A nanobody against a PemK/MazF family toxin

The target is a type II toxin-antitoxin system PemK/MazF family toxin from Campylobacterales.

Target sequence: MVGDIYYINMPYSDFTKSKGRPVLVFQSISKDDFLILPLTSNLSREGIKITTEDIADGSLKKDSVIIVPKLTAVDSSLIKGSKFIASLKEKSFLHVKKTLCEKLEC

Starting nanobody, numbered sequentially along the chain: QVQLVESGGGLVQVGGSLRLSCVVSGSVSSLLSMGWYRQAPGKRREMVADIDQYGVIIYAGSVKGRFTISRDNAKKTSYLQMNNVKPEDTGVYYCRLRSYRYYWGQGTQVTVSS

However plausible they seem, all structures and binding effects here are computed predictions, not measurements.

The first mutant carries two edits in CDR2 of the nanobody, Q to T at position 53 and V to S at position 56. Q53 only grazes the target's S28, whereas V56 rests against the target's M1, K31, F34, S76 and K80. The mutant comes out far behind in the prediction, so the starting design remains the reference, the best design so far. No reliable bound arrangement emerges. Placing a hydroxyl against largely nonpolar side chains is a likely cost, although the two edits cannot be separated.

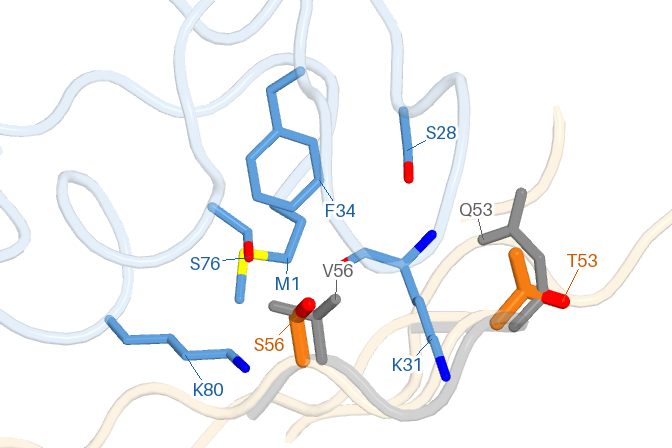
V to S at 56 and Q to T at 53 near target M1, S28, K31, F34 and K80, with old side chains gray, new ones orange and target residues blue. Only one of the repeated predictions is pictured each time, with dashes for its possible hydrogen bonds; the text follows the consensus of the predictions, so the two can differ.

The next mutant changes D to N at position 52, Y to N at position 54 and V to I at position 56. D52 hydrogen-bonds to the target's S28. Y54 lies along target residues S28 to K31 and hydrogen-bonds to the backbone of I29, while V56 sits against the patch around the target's F34. The combination is predicted to weaken binding greatly, and its placement is uncertain. Asparagine cannot cover the surface that a tyrosine ring does, which may explain the loss, but any of the edits could contribute.

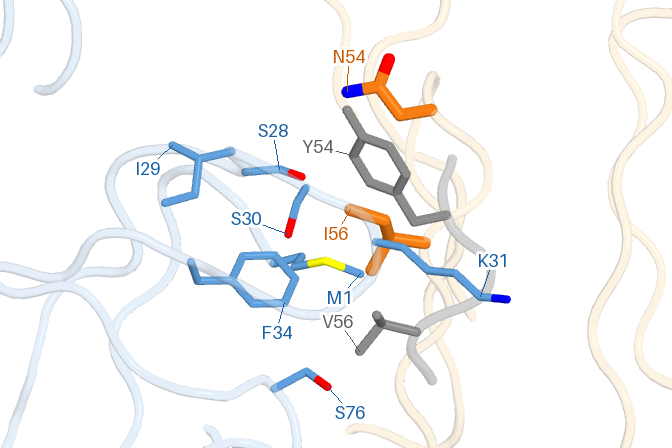
V to I at 56 and Y to N at 54, with target M1, S28 to K31 and F34.

Another CDR2 mutant pairs Y to L at position 54 with I to T at position 58. Y54 covers the target's S28 to K31 stretch, and I58 contacts the target's M1, Y6 and I79. The pair is predicted to be strongly deleterious, with no dependable model of the complex. Leucine lacks tyrosine's ring and hydroxyl, and threonine brings polarity to a hydrophobic site, so either edit could be responsible.

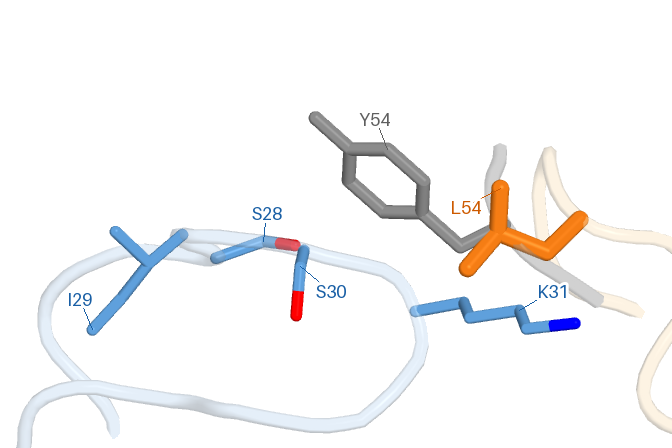
Y to L at 54 beside target S28, I29, S30 and K31.

A single edit, D to Y at position 52, replaces the short side chain that hydrogen-bonds to the target's S28. In the prediction this mutant falls far behind the reference and finds no convincing position on the toxin. The result belongs to position 52 alone, and it suggests that the site has too little room for an aromatic ring.

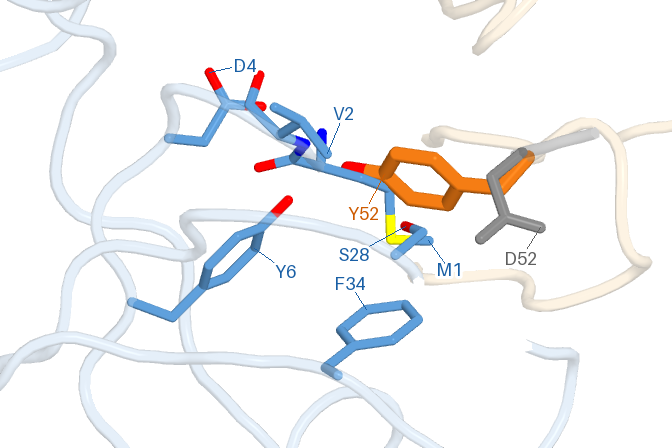
D to Y at 52, overlaid on the reference pose, with target M1, V2, D4, Y6, S28 and F34.

D to L at position 52 is next combined with I to F at position 58. The old residues touch the target's S28 and its M1, Y6 and I79 patch, respectively. Binding is predicted to weaken sharply, and the contacts cannot be modelled with confidence. Leucine gives up a polar group and phenylalanine needs more space than isoleucine, so the added hydrophobicity may come in the wrong shape.

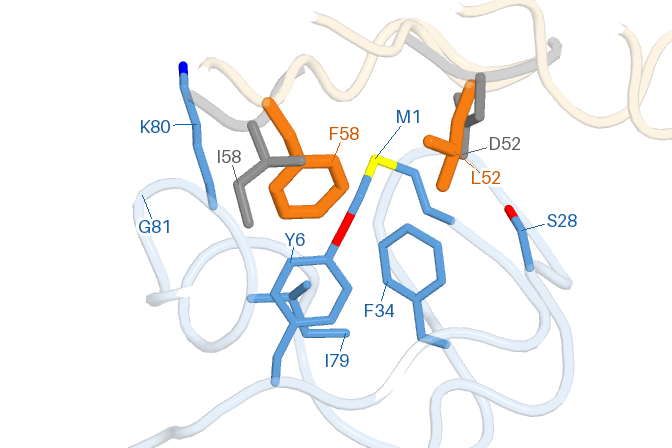
I to F at 58 and D to L at 52, with target M1, Y6, S28, F34 and I79.

In CDR3, the edit Y to R at position 100 replaces a residue that only brushes the target's E90. It is predicted to be strongly beneficial, and the mutant becomes the reference. R100 itself still makes only marginal contact with E90. Elsewhere, the nanobody's S33 now touches the target's M1 and hydrogen-bonds to its backbone, and the nanobody's Y102 bonds to the backbone of target G3. The nanobody's R98 is no longer close to the like-charged target K97, although a little packing is lost at R44 and I58. The benefit seems indirect, perhaps from a resettled loop or a longer-range attraction to E90.

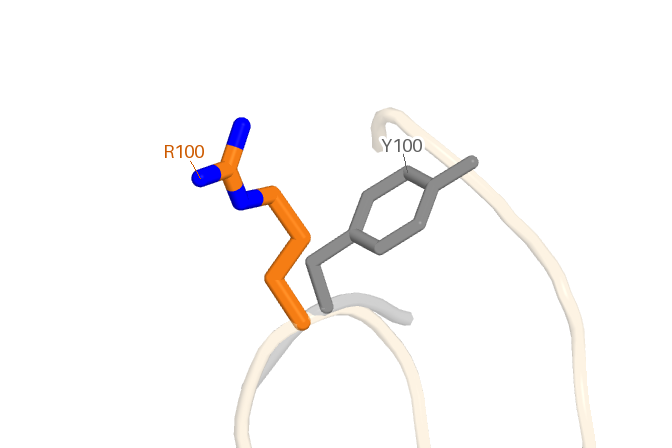
Y to R at 100, with no target residue near enough to draw.

The edit M to F at position 34 alters a CDR1 residue with no persistent target contact. The mutant comes out behind in the prediction and is set aside. F34 makes no lasting contact either, but the newly gained contacts of the nanobody's S33 and Y102 disappear. Position 34 usually points into a nanobody's core, so a rigid ring there may displace the neighboring residues that do touch the target.

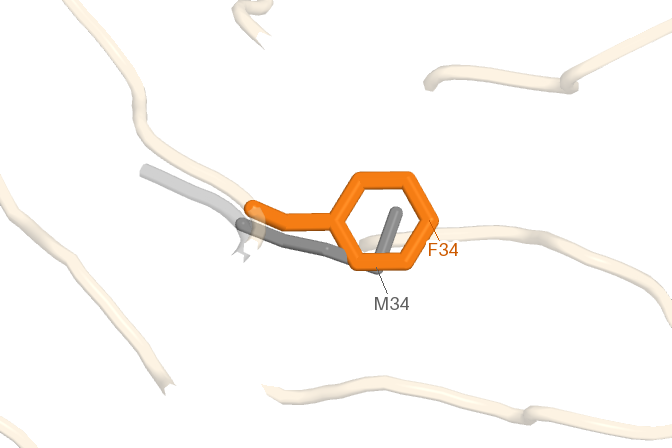
M to F at 34, shown without target residues because none lies close enough.

Two CDR3 edits follow, R to E at position 96 and R to S at position 101. In the reference, R96 forms a salt bridge with the target's D4 and a hydrogen bond with its S87, while R101 pairs with the target's E90. The edits are predicted to weaken binding severely, leaving no credible complex. Both salt bridges are removed, and a glutamate at 96 would face another carboxylate, so a charge mismatch is the likely cause.

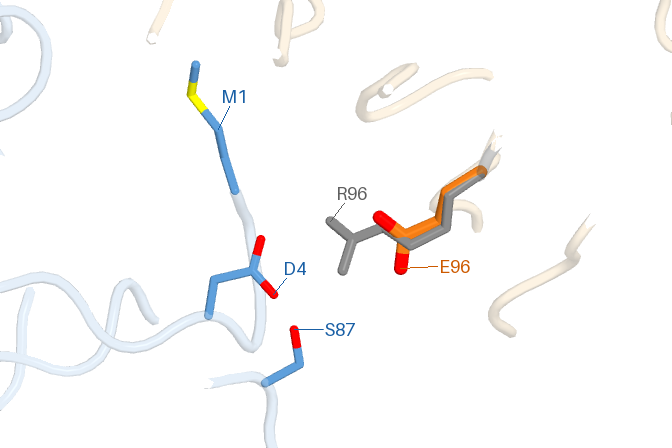
R to E at 96, overlaid on the reference pose, with target M1, D4 and S87.

The next mutant has D to G at position 52, Y to R at position 54 and V to A at position 56. D52 now rests on the target's M1, Y54 lies along its S28 to K31 stretch, and V56 contacts the patch around its F34. The prediction puts this mutant far behind, without a settled binding mode. Glycine and alanine remove contact surface, and arginine would bring a positive charge near the target's K31. All are plausible costs, but none is isolated.

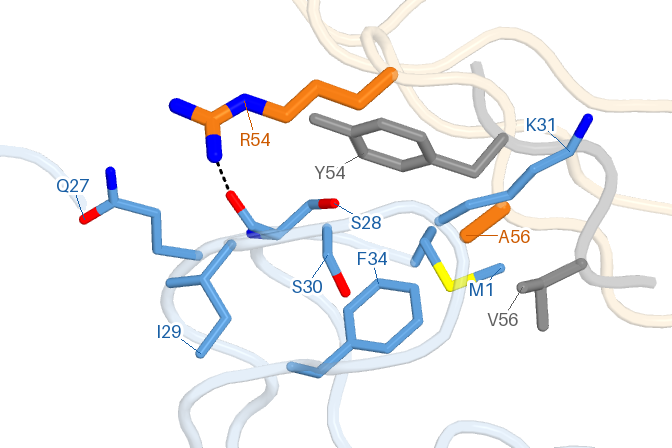
V to A at 56 and Y to R at 54, with target M1, Q27 to K31 and F34.

I to S at position 57 and I to S at position 58 are tried together with R to G at position 100. I57 lightly touches the target's M1 and K80, I58 sits against its M1, Y6 and S82, and R100 is at the fringe near its E90. The set is predicted to be highly deleterious, and no trustworthy interface remains to inspect. It removes both the hydrophobic contact at 58 and the arginine that helped earlier, and either loss could matter.

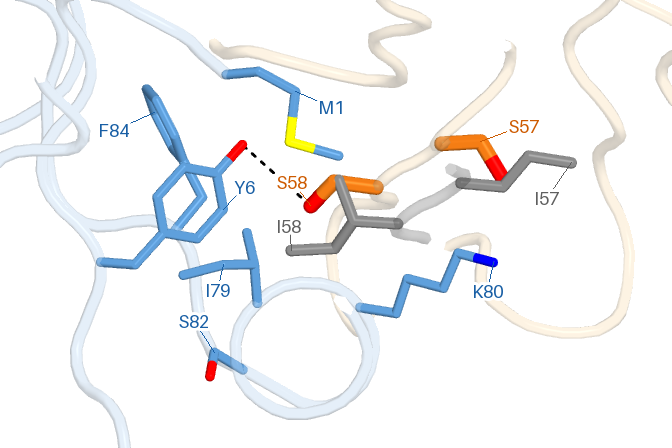
I to S at 57 and at 58, with target M1, Y6, I79, K80, S82 and F84.

The edit Q to N at position 53 shortens, by one methylene group, a side chain that scarcely reaches the target's S28. It is predicted to weaken binding, and the reference stands. N53 grazes S28 just as before, while the nanobody's D50 loses its packing against the target's M1. A small shift of CDR2 is possible, but the contacts at 53 do not explain the result.

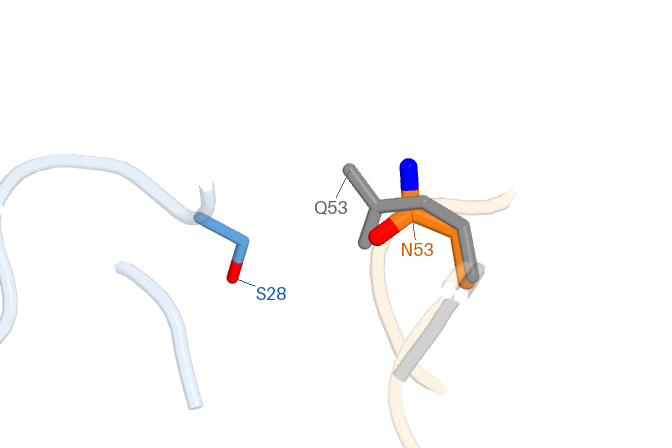
Q to N at 53 beside target S28.

Next come I to A at position 57 and Y to R at position 102. I57 is only in glancing contact with the target's M1 and K80. Y102 hydrogen-bonds to the target's D4 and to the backbone of V2 and G3, and it leans on S87. This mutant comes out ahead in the prediction and becomes the reference. A57 stays peripheral, whereas R102 forms salt bridges with the target's D4 and E90 and hydrogen-bonds to the backbone of L88. The nanobody's R98 picks up the bond to the target's V2, though Y37, V56 and R101 lose some packing. A long cationic side chain suits a site between two acidic residues, so R102 is the likelier source of the gain, although it is not tested alone.

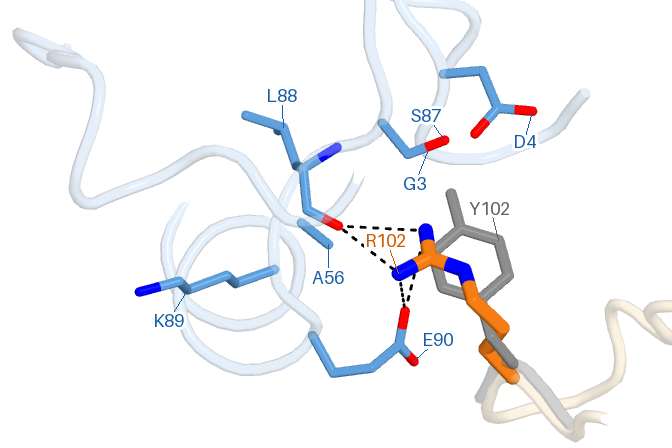
Y to R at 102, with target G3, D4, S87, L88, K89 and E90.

The edits R to L at position 96 and R to L at position 102 replace two arginines that pair with the target's D4. R96 also bonds to the target's S87, and R102 to its L88 and E90. A large loss of binding is predicted, and the nanobody can no longer be placed reliably. Leucine supplies neither charge nor hydrogen-bond donors in its side chain. Since no acidic residue is introduced this time, simply leaving the target's carboxylates unpaired appears to be costly.

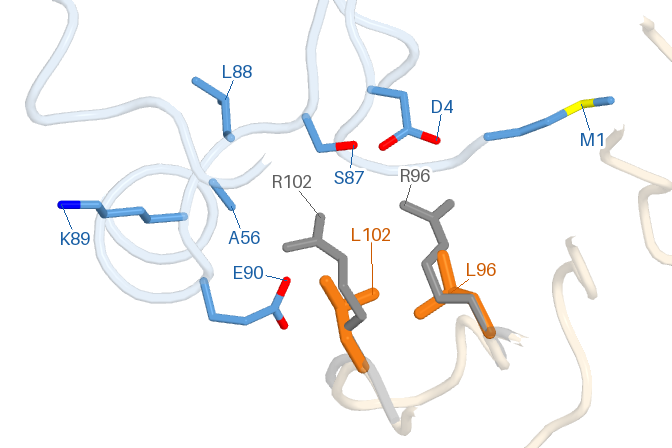
R to L at 96 and at 102, overlaid on the reference pose, with target M1, D4 and S87 to E90.

Another mutant combines Q to E at position 53 with two reversions, A to I at position 57 and R to Y at position 100. All three old residues sit at the margin, Q53 near the target's S28, A57 near M1 and K80, and R100 near E90 and K97. The combination is predicted to be deleterious and is not kept. The new residues remain marginal. The nanobody's Y37 gains contacts with the target's D4 and F84, but S33 loses its hydrogen bond to the target's M1. That bond first appeared with R100, which makes the reversion at 100 a reasonable suspect.

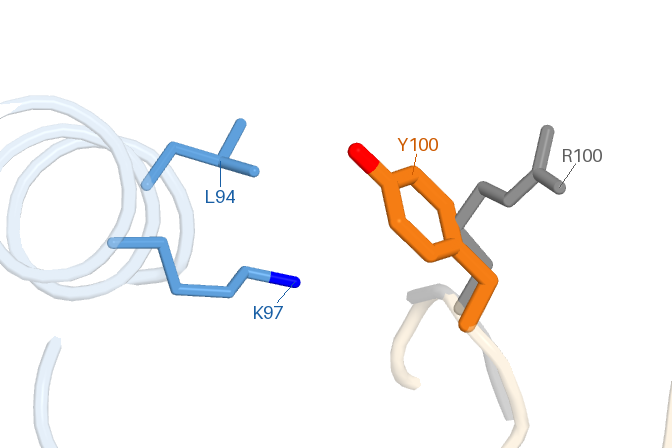
R to Y at 100, with target L94 and K97.

I to V at position 58 is paired with R to Y at position 98. I58 contacts the target's M1, Y6 and S82, while R98 touches the target's V2, bonds to its backbone and forms a salt bridge with E90. The pair is predicted to be roughly neutral, so the reference is unchanged. V58 lies against the target's M1, Y6 and I79, and Y98 keeps only the packing on V2. The nanobody's S33 loses hold of the target's M1, while its Y37 and R44 gain contacts. Valine probably serves because it is, like isoleucine, branched and nonpolar, and the charge at 98 seems dispensable in this setting.

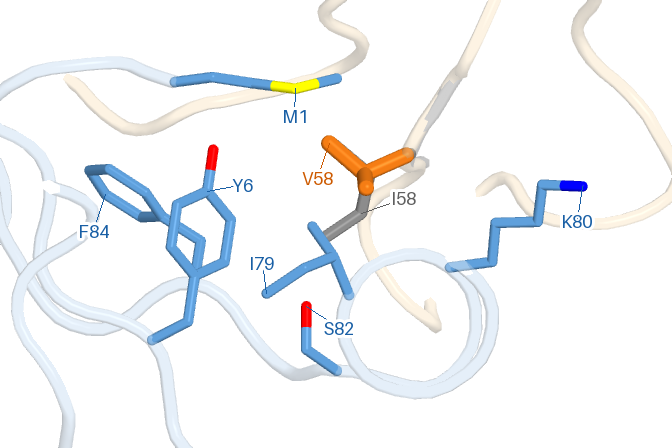
I to V at 58, with target M1, Y6, I79, K80, S82 and F84.

The edit D to W at position 50 replaces a CDR2 residue that touches the target's M1 and hydrogen-bonds to its backbone, but also lies near the like-charged target D4. The mutant comes out far behind in the prediction, with no well-defined complex. Any relief of charge repulsion is apparently outweighed by the lost hydrogen bond, the bulk of the indole ring, or both.

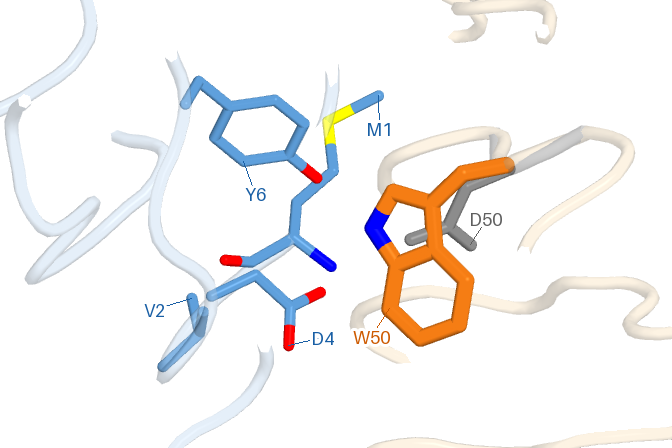
D to W at 50, overlaid on the reference pose, with target M1, V2, D4 and Y6.

S to D at position 33 is combined with D to N at position 52 and Q to E at position 53. S33 touches the target's M1 and bonds to its backbone, D52 contacts M1 and bonds to the target's S28, and Q53 skims S28. Together the edits are predicted to strengthen binding, and the mutant becomes the reference. D33 hydrogen-bonds to the backbone of both M1 and V2 of the target, N52 keeps only the M1 contact, and E53 stays peripheral. The nanobody's Y37 and R44 gain contacts, while R98 loses its polar ones. A carboxylate at 33 suits the backbone NH groups at the start of the target chain, and neutralizing 52 may limit crowding of negative charges, though no edit can be credited alone. N52 and E53 each appeared in a losing mutant, showing that a failed combination does not rule out its parts.

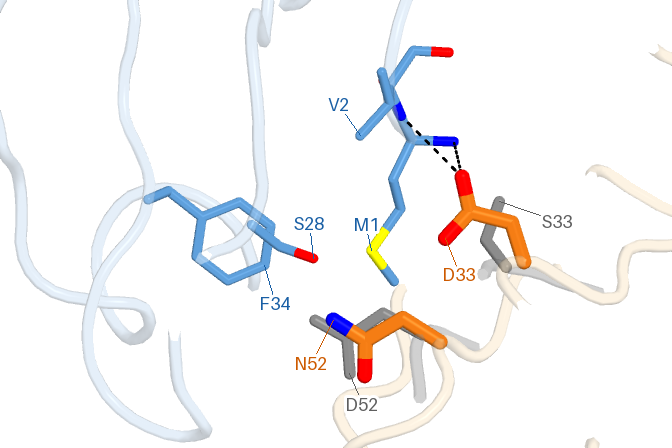
D to N at 52 and S to D at 33, with target M1, V2, S28 and F34.

This last mutant is the best design overall. It carries D33, N52, E53, A57, R100 and R102, comes out far ahead of the starting nanobody in the prediction, and has a confidently modelled interface.

Final sequence: QVQLVESGGGLVQVGGSLRLSCVVSGSVSSLLDMGWYRQAPGKRREMVADINEYGVAIYAGSVKGRFTISRDNAKKTSYLQMNNVKPEDTGVYYCRLRSRRRYWGQGTQVTVSS

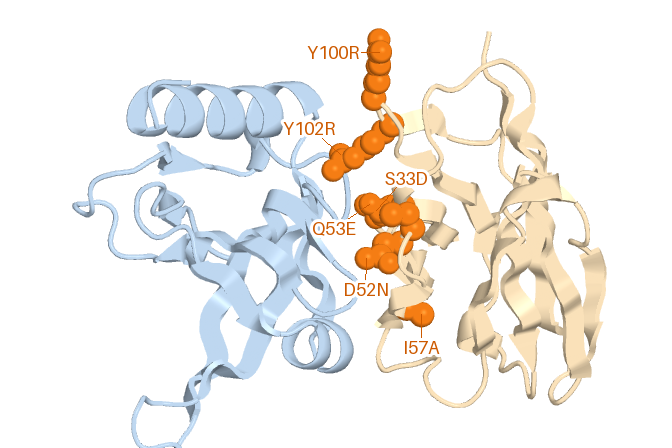
The final complex, with the target pale blue, the nanobody pale orange and the side chains that differ from the start as orange spheres.

Against this target, the predictions favor compact polar side chains around its M1 and V2, with aspartates at nanobody positions 33 and 50 accepting backbone hydrogen bonds and asparagine or aspartate at 52. They favor arginines at 96 and 102 facing the target's acidic D4 and E90 region, and another at 100, whose benefit seems indirect. The rest of the CDR2 surface appears to need tyrosine at 54 along the target's S28 to K31, valine at 56 against its F34, and isoleucine or valine at 58 against its M1, Y6 and I79, although these positions were only edited in combinations. Framework residues complete the modelled interface, with Y37, E46 and M47 on the target's F84, and R44, R45 and W104 on its D57 to S59 loop. The predictions argue against large rings at 34, 50 or 52, shortening 53 to asparagine, small or polar replacements at 54, 56 and 58, and removing the positive charges that face the target's D4.